The target is an FeS cluster biogenesis domain-containing protein from Archaeoglobales archaeon, and the binder is a nanobody of 121 residues, a single antibody domain that reaches its target mainly through three loops, CDR1, CDR2 and CDR3. Both chains are numbered sequentially from the first residue shown.

Target: MLISEKAVEYLRENSIKEIRLSLFFDCSIKIKIELRKETSGQGIDFGGINVIADEDTLLFLEGLVIDVDLSNGGLIFRPE

Starting nanobody: QVQLVESGGGLVQAGGSLRLSCAASGFTSNILFVHWYRQAPGKEREWVAAISRATGSTHYADSVKGRFTISRDNAKNTVYLQMNSLKPEDTAVYYCNVFLRRSALDYESYWGQGTQVTVSA

Modelled complex:
Amino acid sequence: MLISEKAVEYLRENSIKEIRLSLFFDCSIKIKIELRKETSGQGIDFGGINVIADEDTLLFLEGLVIDVDLSNGGLIFRPE
Amino acid sequence: QVQLVESGGGLVQAGGSLRLSCAASGFTSNILFVHWYRQAPGKEREWVAAISRATGSTHYADSVKGRFTISRDNAKNTVYLQMNSLKPEDTAVYYCNVFLRRSALDYESYWGQGTQVTVSA
């Protein structure tokens, strides 16, 4: 899992310092994204953005890039 | 092309136990999670438990925590649901589901036929 330079810039412009990624189980497997303006611990650094995720979440996101879609104004996942 | 064969359902008195099995065959290498779901008559399908193929981590719905245990036997390519302290509200058709990733953002799941669990008061 990677974060694009555009997404890092977008997050910095919104004063985000940390992304928490987790899985939750409902009728399907869903990704929960939490954006925080303060970092709460050690995670994986992507261009000054701290990423916190467990091993199963990282395996689920393998080969994906967190990017931003300016037409929709938000974070998206796309293949690498 | 994953095939699932479920077994172990039946009729049991409240407080009793059952063990469900889900045997997987076919191309299983991309499986991320194996799940158990259940559906009671007139209700939406409810997630019950999951086990990670890679890490073996287990996850449970609050309604079954402490009573149900999901486990796996990699040599038999089989996942189990041990159900203890059964209650009438556990009555449902239980479905095995495998969740896999074919490619980035292309996820697919396969369902078993379901096995009936009936818990009498």

Nothing here was tested in the laboratory: the structures and the effects on binding are all a model's predictions.

The first mutant carried H59K/Y107F, one swap in CDR2 and one in CDR3. The starting design was the current lead, and the model could not place it on the target with any confidence, so what H59 and Y107 touched could not be said. The pair was predicted to diminish binding, and the starting design stayed in the lead. The mutant had no trustworthy placement either, so contacts cannot explain the drop. In chemical terms, H59K brought in a long, positively charged chain, while Y107F kept the aromatic ring and lost only its hydroxyl. Either change could have been the costly one.

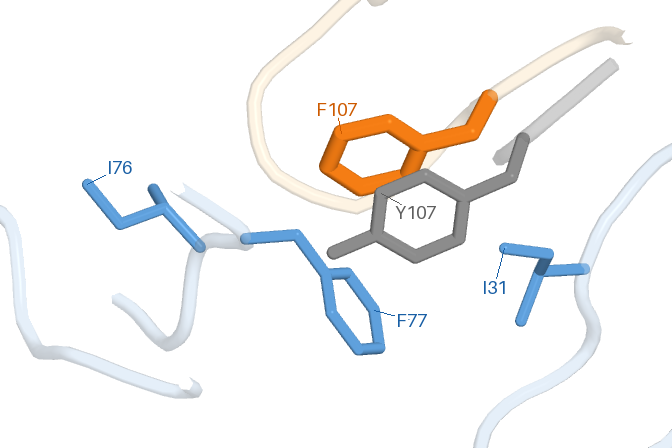
Close-up of Y107F, with the old binder laid onto the new pose: the old side chain is gray, the new one orange, and target residues I31, I76 and F77 are blue. In every panel, a dashed line is a polar contact in that particular model; only those that persist from model to model count as bonds in the text.

The second mutant, A50L/R101Q, again paired CDR2 with CDR3. A50 is a very small residue and R101 a long, positively charged one; neither had a reliable contact to report in the current lead. This mutant was expected to be a weaker binder, and it was set aside. Its own pose was no clearer. R101Q removed a positive charge and A50L added bulk, and either might have hurt, but the paired result cannot say which.

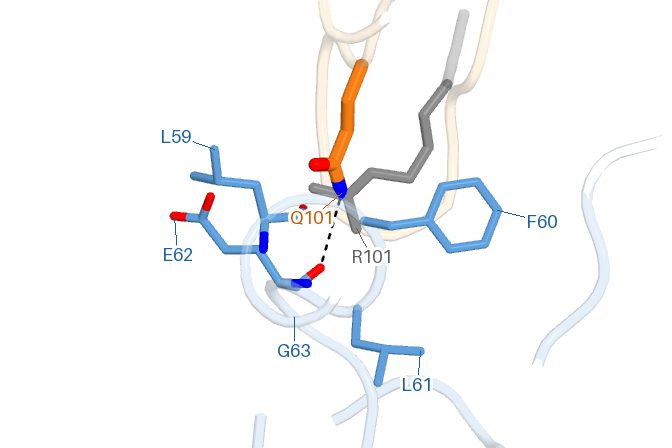
Close-up of R101Q, with target residues L59, F60, L61, E62 and G63.

Next came a single swap in CDR1, F33Y, which adds a hydroxyl to an aromatic ring. The contacts of F33 were still unknown. Predicted binding hardly moved, and the current lead was kept. With no confident pose for Y33, the contacts offer no explanation, though the likeness of the two side chains may be enough: both are large, flat and aromatic.

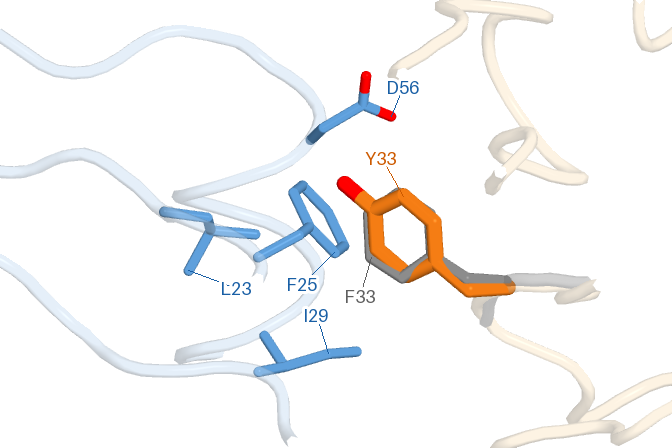
Close-up of F33Y, with target residues L23, F25, I29 and D56.

T55N/Y107I followed, in CDR2 and CDR3, and again the old residues had no dependable contacts. The modelled interaction got weaker, so the lead did not change hands. T55N exchanged one small polar residue for another, whereas Y107I gave up both an aromatic ring and a hydroxyl. That makes Y107I the larger chemical change, but not the proven culprit. Y107 had now been altered twice, each time alongside a CDR2 swap, and both mutants had fallen behind.

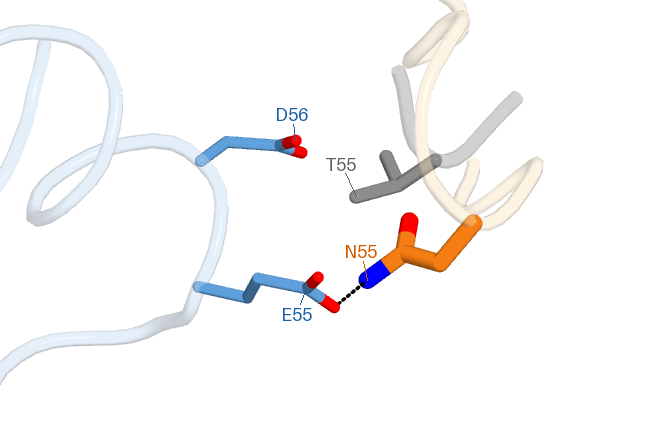
Close-up of T55N, with target residues E55 and D56.

The mutant A50G/S52N kept both of its swaps within CDR2. No contact could be assigned to A50 or S52 beforehand. It was predicted to bind less well than the current lead, which was carried forward unchanged. The new residues could not be placed reliably, so the reason remains open. One possibility is that glycine, having no side chain, left the loop more flexible; S52N, which lengthened a polar side chain, may equally have been at fault.

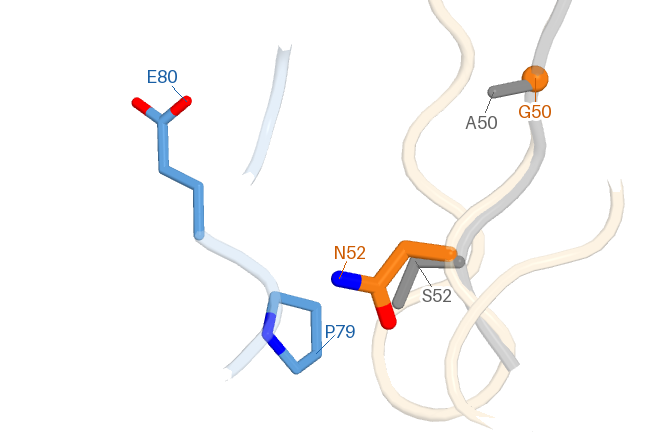
Close-up of S52N and A50G, with the old binder laid onto the new pose and target residues P79 and E80.

R101K/A104P then changed two positions in CDR3. R101K kept the positive charge on a differently shaped side chain, and A104P put a rigid ring where there had been a methyl group. As before, the old contacts were unknown. This mutant was expected to be a stronger binder and became the current lead. It also came with a confident pose, so contacts could now be read. The K101 side chain hydrogen-bonded to the target's backbone at F60 and E62, while P104 rested against G63 and L64. These contacts plausibly helped, but the two swaps arrived together and the credit cannot be divided.

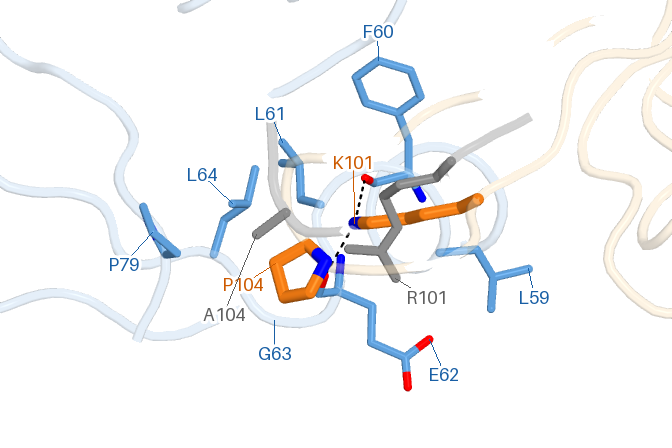
Close-up of R101K and A104P, with target residues L59, F60, L61, E62, G63, L64 and P79.

L32I/F33W altered two neighbors in CDR1. In the current lead, L32 sat against the target's F60, and F33 lay among L23, F25, I29 and D56. The mutant was predicted to lose a great deal of binding, and the lead was retained. The confident pose vanished too, so no new contacts can be described. Both replacements are hydrophobic, which suggests that shape and size mattered here as well as greasiness: tryptophan is bulkier than phenylalanine, and isoleucine branches differently from leucine. Which swap did more harm is unknown.

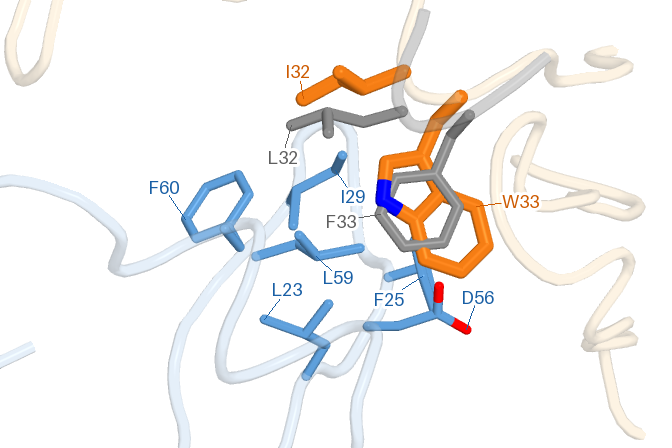
Close-up of F33W and L32I, with target residues L23, F25, I29, D56, L59 and F60.

The mutant L32M/A50K touched CDR1 and CDR2. L32 still packed on F60, and A50 met the target's F25. The modelled interaction became far weaker, leaving the lead in place. Once more the placement was lost. Lysine is long and charged, a poor match for the small, nonpolar A50 beside an aromatic ring, so A50K is a reasonable suspect. L32M kept a hydrophobic side chain, but its share of the damage cannot be separated out.

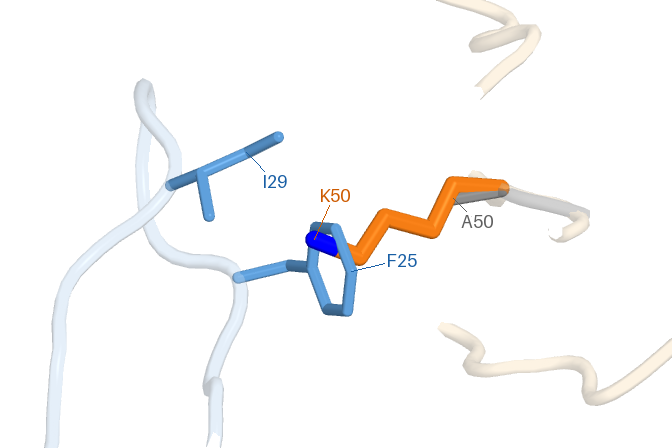
Close-up of A50K, with the variant laid onto the earlier design's pose and target residues F25 and I29.

V34T, also in CDR1, was a single swap of a nonpolar residue for a polar one of similar size. V34 made no lasting contact with the target. Predicted binding stayed about level, and the current lead was kept. T34 made no lasting contact either, which fits the result: a modest change away from the interface had little to disturb.

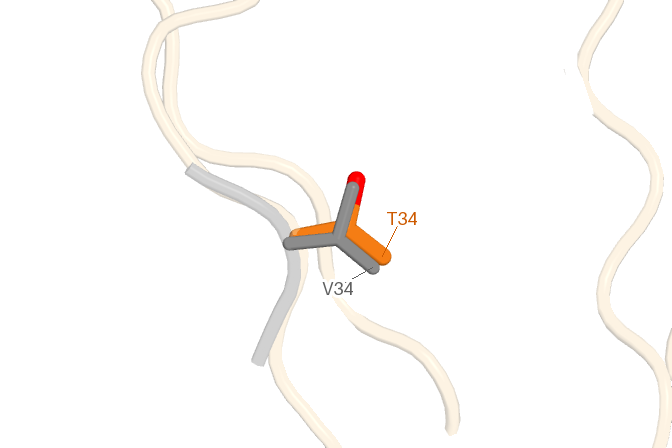
Close-up of V34T, where no target residue is close enough to be drawn.

H59F/K101I returned to CDR2 and CDR3. In the current lead, H59 packed on F25, and the K101 side chain held its hydrogen bonds to the backbone of F60 and E62. The mutant was predicted to bind much more poorly and was not carried forward. Its pose was no longer confident. Isoleucine has no polar group in its side chain, so K101I could not have replaced those hydrogen bonds, which probably contributed. H59F kept an aromatic ring near F25, but its own effect was not isolated.

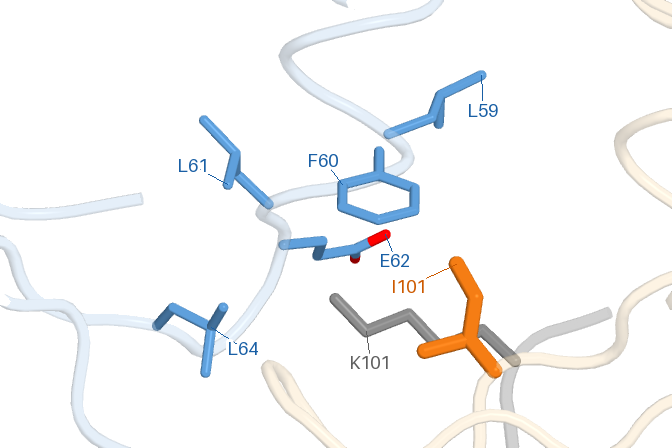
Close-up of K101I, with the variant laid onto the earlier design's pose and target residues L59, F60, L61, E62 and L64.

L32T tested CDR1 with one swap on its own. L32 was the leucine lying against F60. The mutant was expected to be a far weaker binder, and the lead stood. T32 had no reliable placement. Because nothing else changed, the loss belongs to this swap. Threonine is smaller and more polar than leucine, so it probably gave F60 a poorer hydrophobic partner.

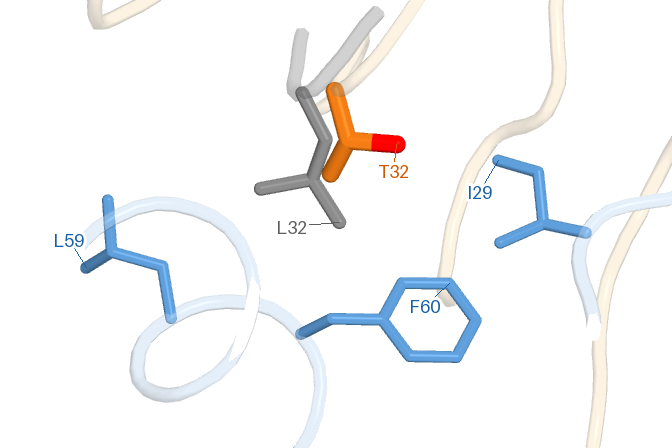
Close-up of L32T, with target residues I29, L59 and F60.

A54S/P104A combined a CDR2 swap with one in CDR3. A54 only grazed D56 and L59, while P104 packed on G63 and L64. Together the changes left predicted binding about the same, so the current lead remained. S54 formed a hydrogen bond to E55, A104 kept its contact with G63 but not L64, and K101 additionally packed on F60 and E62. The new contacts may have made up for the lost one. The proline therefore did not look indispensable, although a small cost could be hidden by A54S.

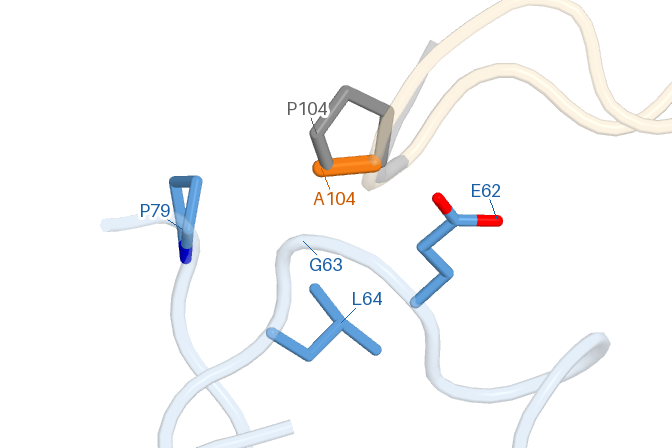
Close-up of P104A, with target residues E62, G63, L64 and P79.

In L32P/Y107K, the CDR1 leucine on F60 was changed along with Y107 in CDR3, whose side chain both packed on F60 and hydrogen-bonded to its backbone. The pair was predicted to diminish binding severely, and the lead was unchanged. No confident pose survived. Both swaps removed a side chain that had been packing on F60, and Y107K also put a charge in place of an aromatic ring. That double loss is a likely reason, with no way to weigh the two parts.

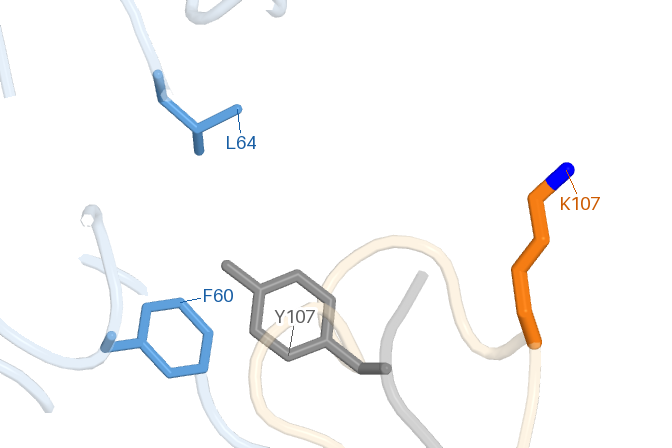
Close-up of Y107K, with the variant laid onto the earlier design's pose and target residues F60 and L64.

F33H was a lone swap in CDR1, at the phenylalanine surrounded by L23, F25, I29 and D56. The modelled interaction got much weaker, and the mutant was dropped. H33 could not be placed with confidence. Histidine has a ring, but a smaller and more polar one, which probably suits this largely hydrophobic group of target residues less well.

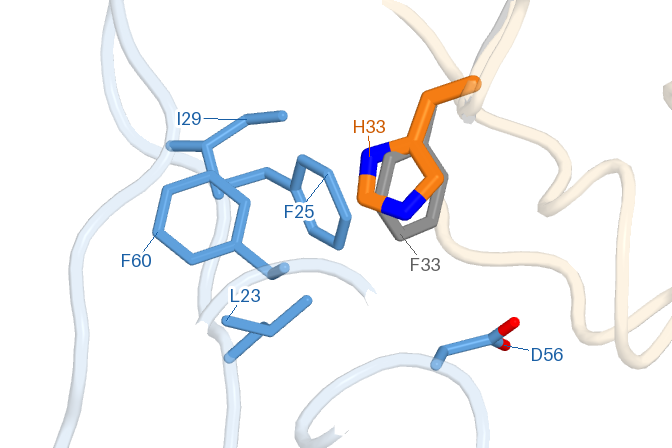
Close-up of F33H, with the variant laid onto the earlier design's pose and target residues L23, F25, I29, D56 and F60.

F33N changed the same residue, with the same starting contacts. It too was expected to bind far less well than the current lead, which was carried on. The pose was again lost. Asparagine is small, polar and without a ring, so it likely offered the nonpolar L23, F25 and I29 little to pack against.

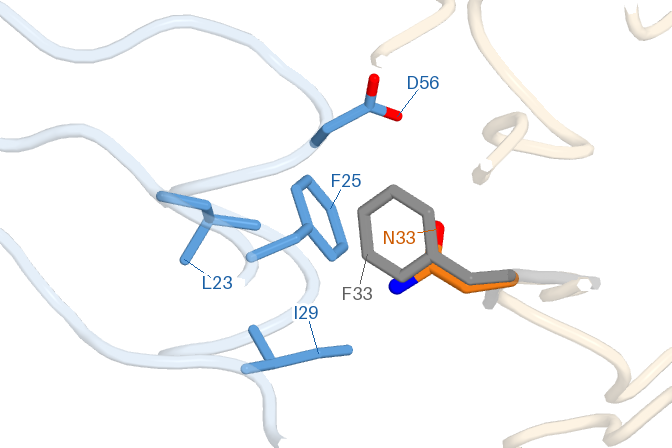
Close-up of F33N, with the variant laid onto the earlier design's pose and target residues L23, F25, I29 and D56.

S103A/L105G made two residues of CDR3 smaller. S103 had no lasting contact with the target, while L105 packed on L64 and P79. The mutant was predicted to boost binding and became the current lead. This is not what the direct contacts would suggest: A103 still touched nothing steadily, and G105 only skimmed L64. K101, however, gained a hydrogen bond to the backbone of L59. A smaller, more flexible loop may have let K101 settle better, but that is a guess, and the two swaps were never separated.

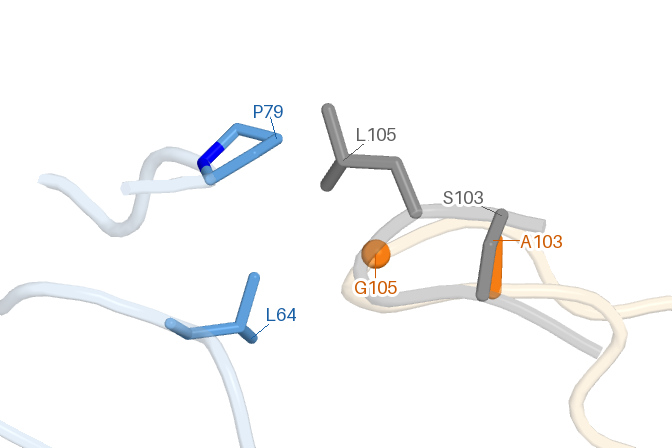
Close-up of L105G and S103A, with target residues L64 and P79.

H35L was a single swap at the end of CDR1. H35 packed on F25 and I29. The mutant was expected to be a much stronger binder, and it took over as the current lead. L35 packed on the same two residues, so the gain did not come from reaching new ones. More likely, a nonpolar leucine was simply a better companion than a polar histidine for F25 and I29.

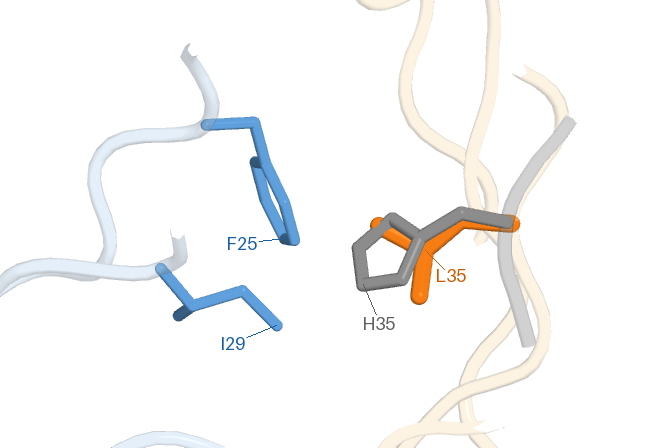
Close-up of H35L, with target residues F25 and I29.

S52N/P104K paired CDR2 with CDR3. S52 hydrogen-bonded to D56, and P104 packed on G63 and L64. The mutant was predicted to bind far more weakly, and the H35L mutant kept its place. N52 retained the hydrogen bond to D56 and also packed on it, and S57 and H59 gained hydrogen bonds to D56. Against that, K104 kept G63 but lost L64, F33 no longer packed on F25, and T55 lost its contacts with E55 and D56. The extra polar contacts apparently did not repay the lost ones, though neither swap can be blamed alone.

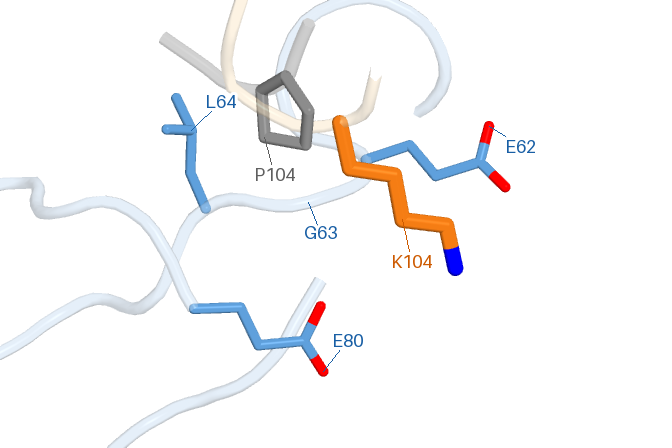
Close-up of P104K, with target residues E62, G63, L64 and E80.

The overall best was therefore the H35L mutant, which carries R101K, A104P, S103A, L105G and H35L together. It is predicted to bind far better than the starting design, and its modelled pose is confident.

Final nanobody: QVQLVESGGGLVQAGGSLRLSCAASGFTSNILFVLWYRQAPGKEREWVAAISRATGSTHYADSVKGRFTISRDNAKNTVYLQMNSLKPEDTAVYYCNVFLKRAPGDYESYWGQGTQVTVSA

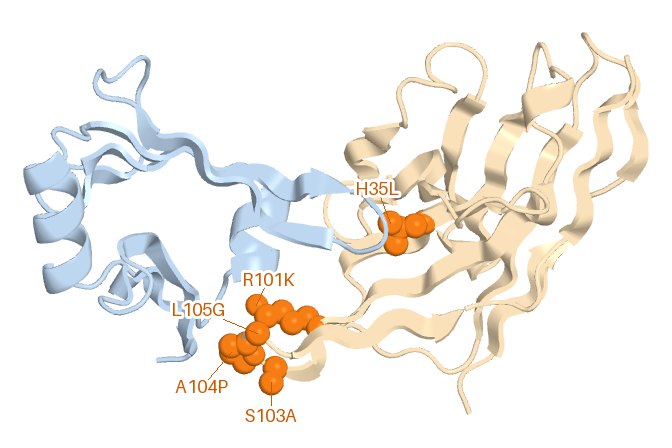
The whole final complex, with the target in pale blue, the binder in pale orange, and the side chains that differ from the start as orange spheres.

What the predictions favor is a binder with a hydrophobic center and a few well-placed polar groups. CDR1 carries much of that center. Position 33 needs an aromatic side chain of the right size for L23, F25 and I29: histidine and asparagine each failed alone, tryptophan failed in a pair, and tyrosine looked neutral, though only in the starting design. Position 32 needs leucine against F60; threonine was costly by itself, and isoleucine, methionine and proline all sat in losing pairs. Position 35 favors leucine over histidine beside F25 and I29.

In CDR3, position 101 seems to want lysine, whose side chain reaches the backbone of L59, F60 and E62, and position 107 a tyrosine, which both packs on F60 and bonds to its backbone. Every replacement of Y107 lost, but always in company. At position 104, proline or alanine appears acceptable and lysine doubtful. In CDR2, small A50 suits the space by F25, while S52 and T55 offer short polar groups to D56; changes at these three positions also lost only in pairs, so those lessons are tentative.

The things to avoid are polar or charged side chains facing F25, I29 and F60, and added bulk where a small residue already fits. It is also unwise to judge a swap by its new contacts alone, since extra hydrogen bonds to D56 accompanied a large predicted loss, and trimming L105 accompanied a gain.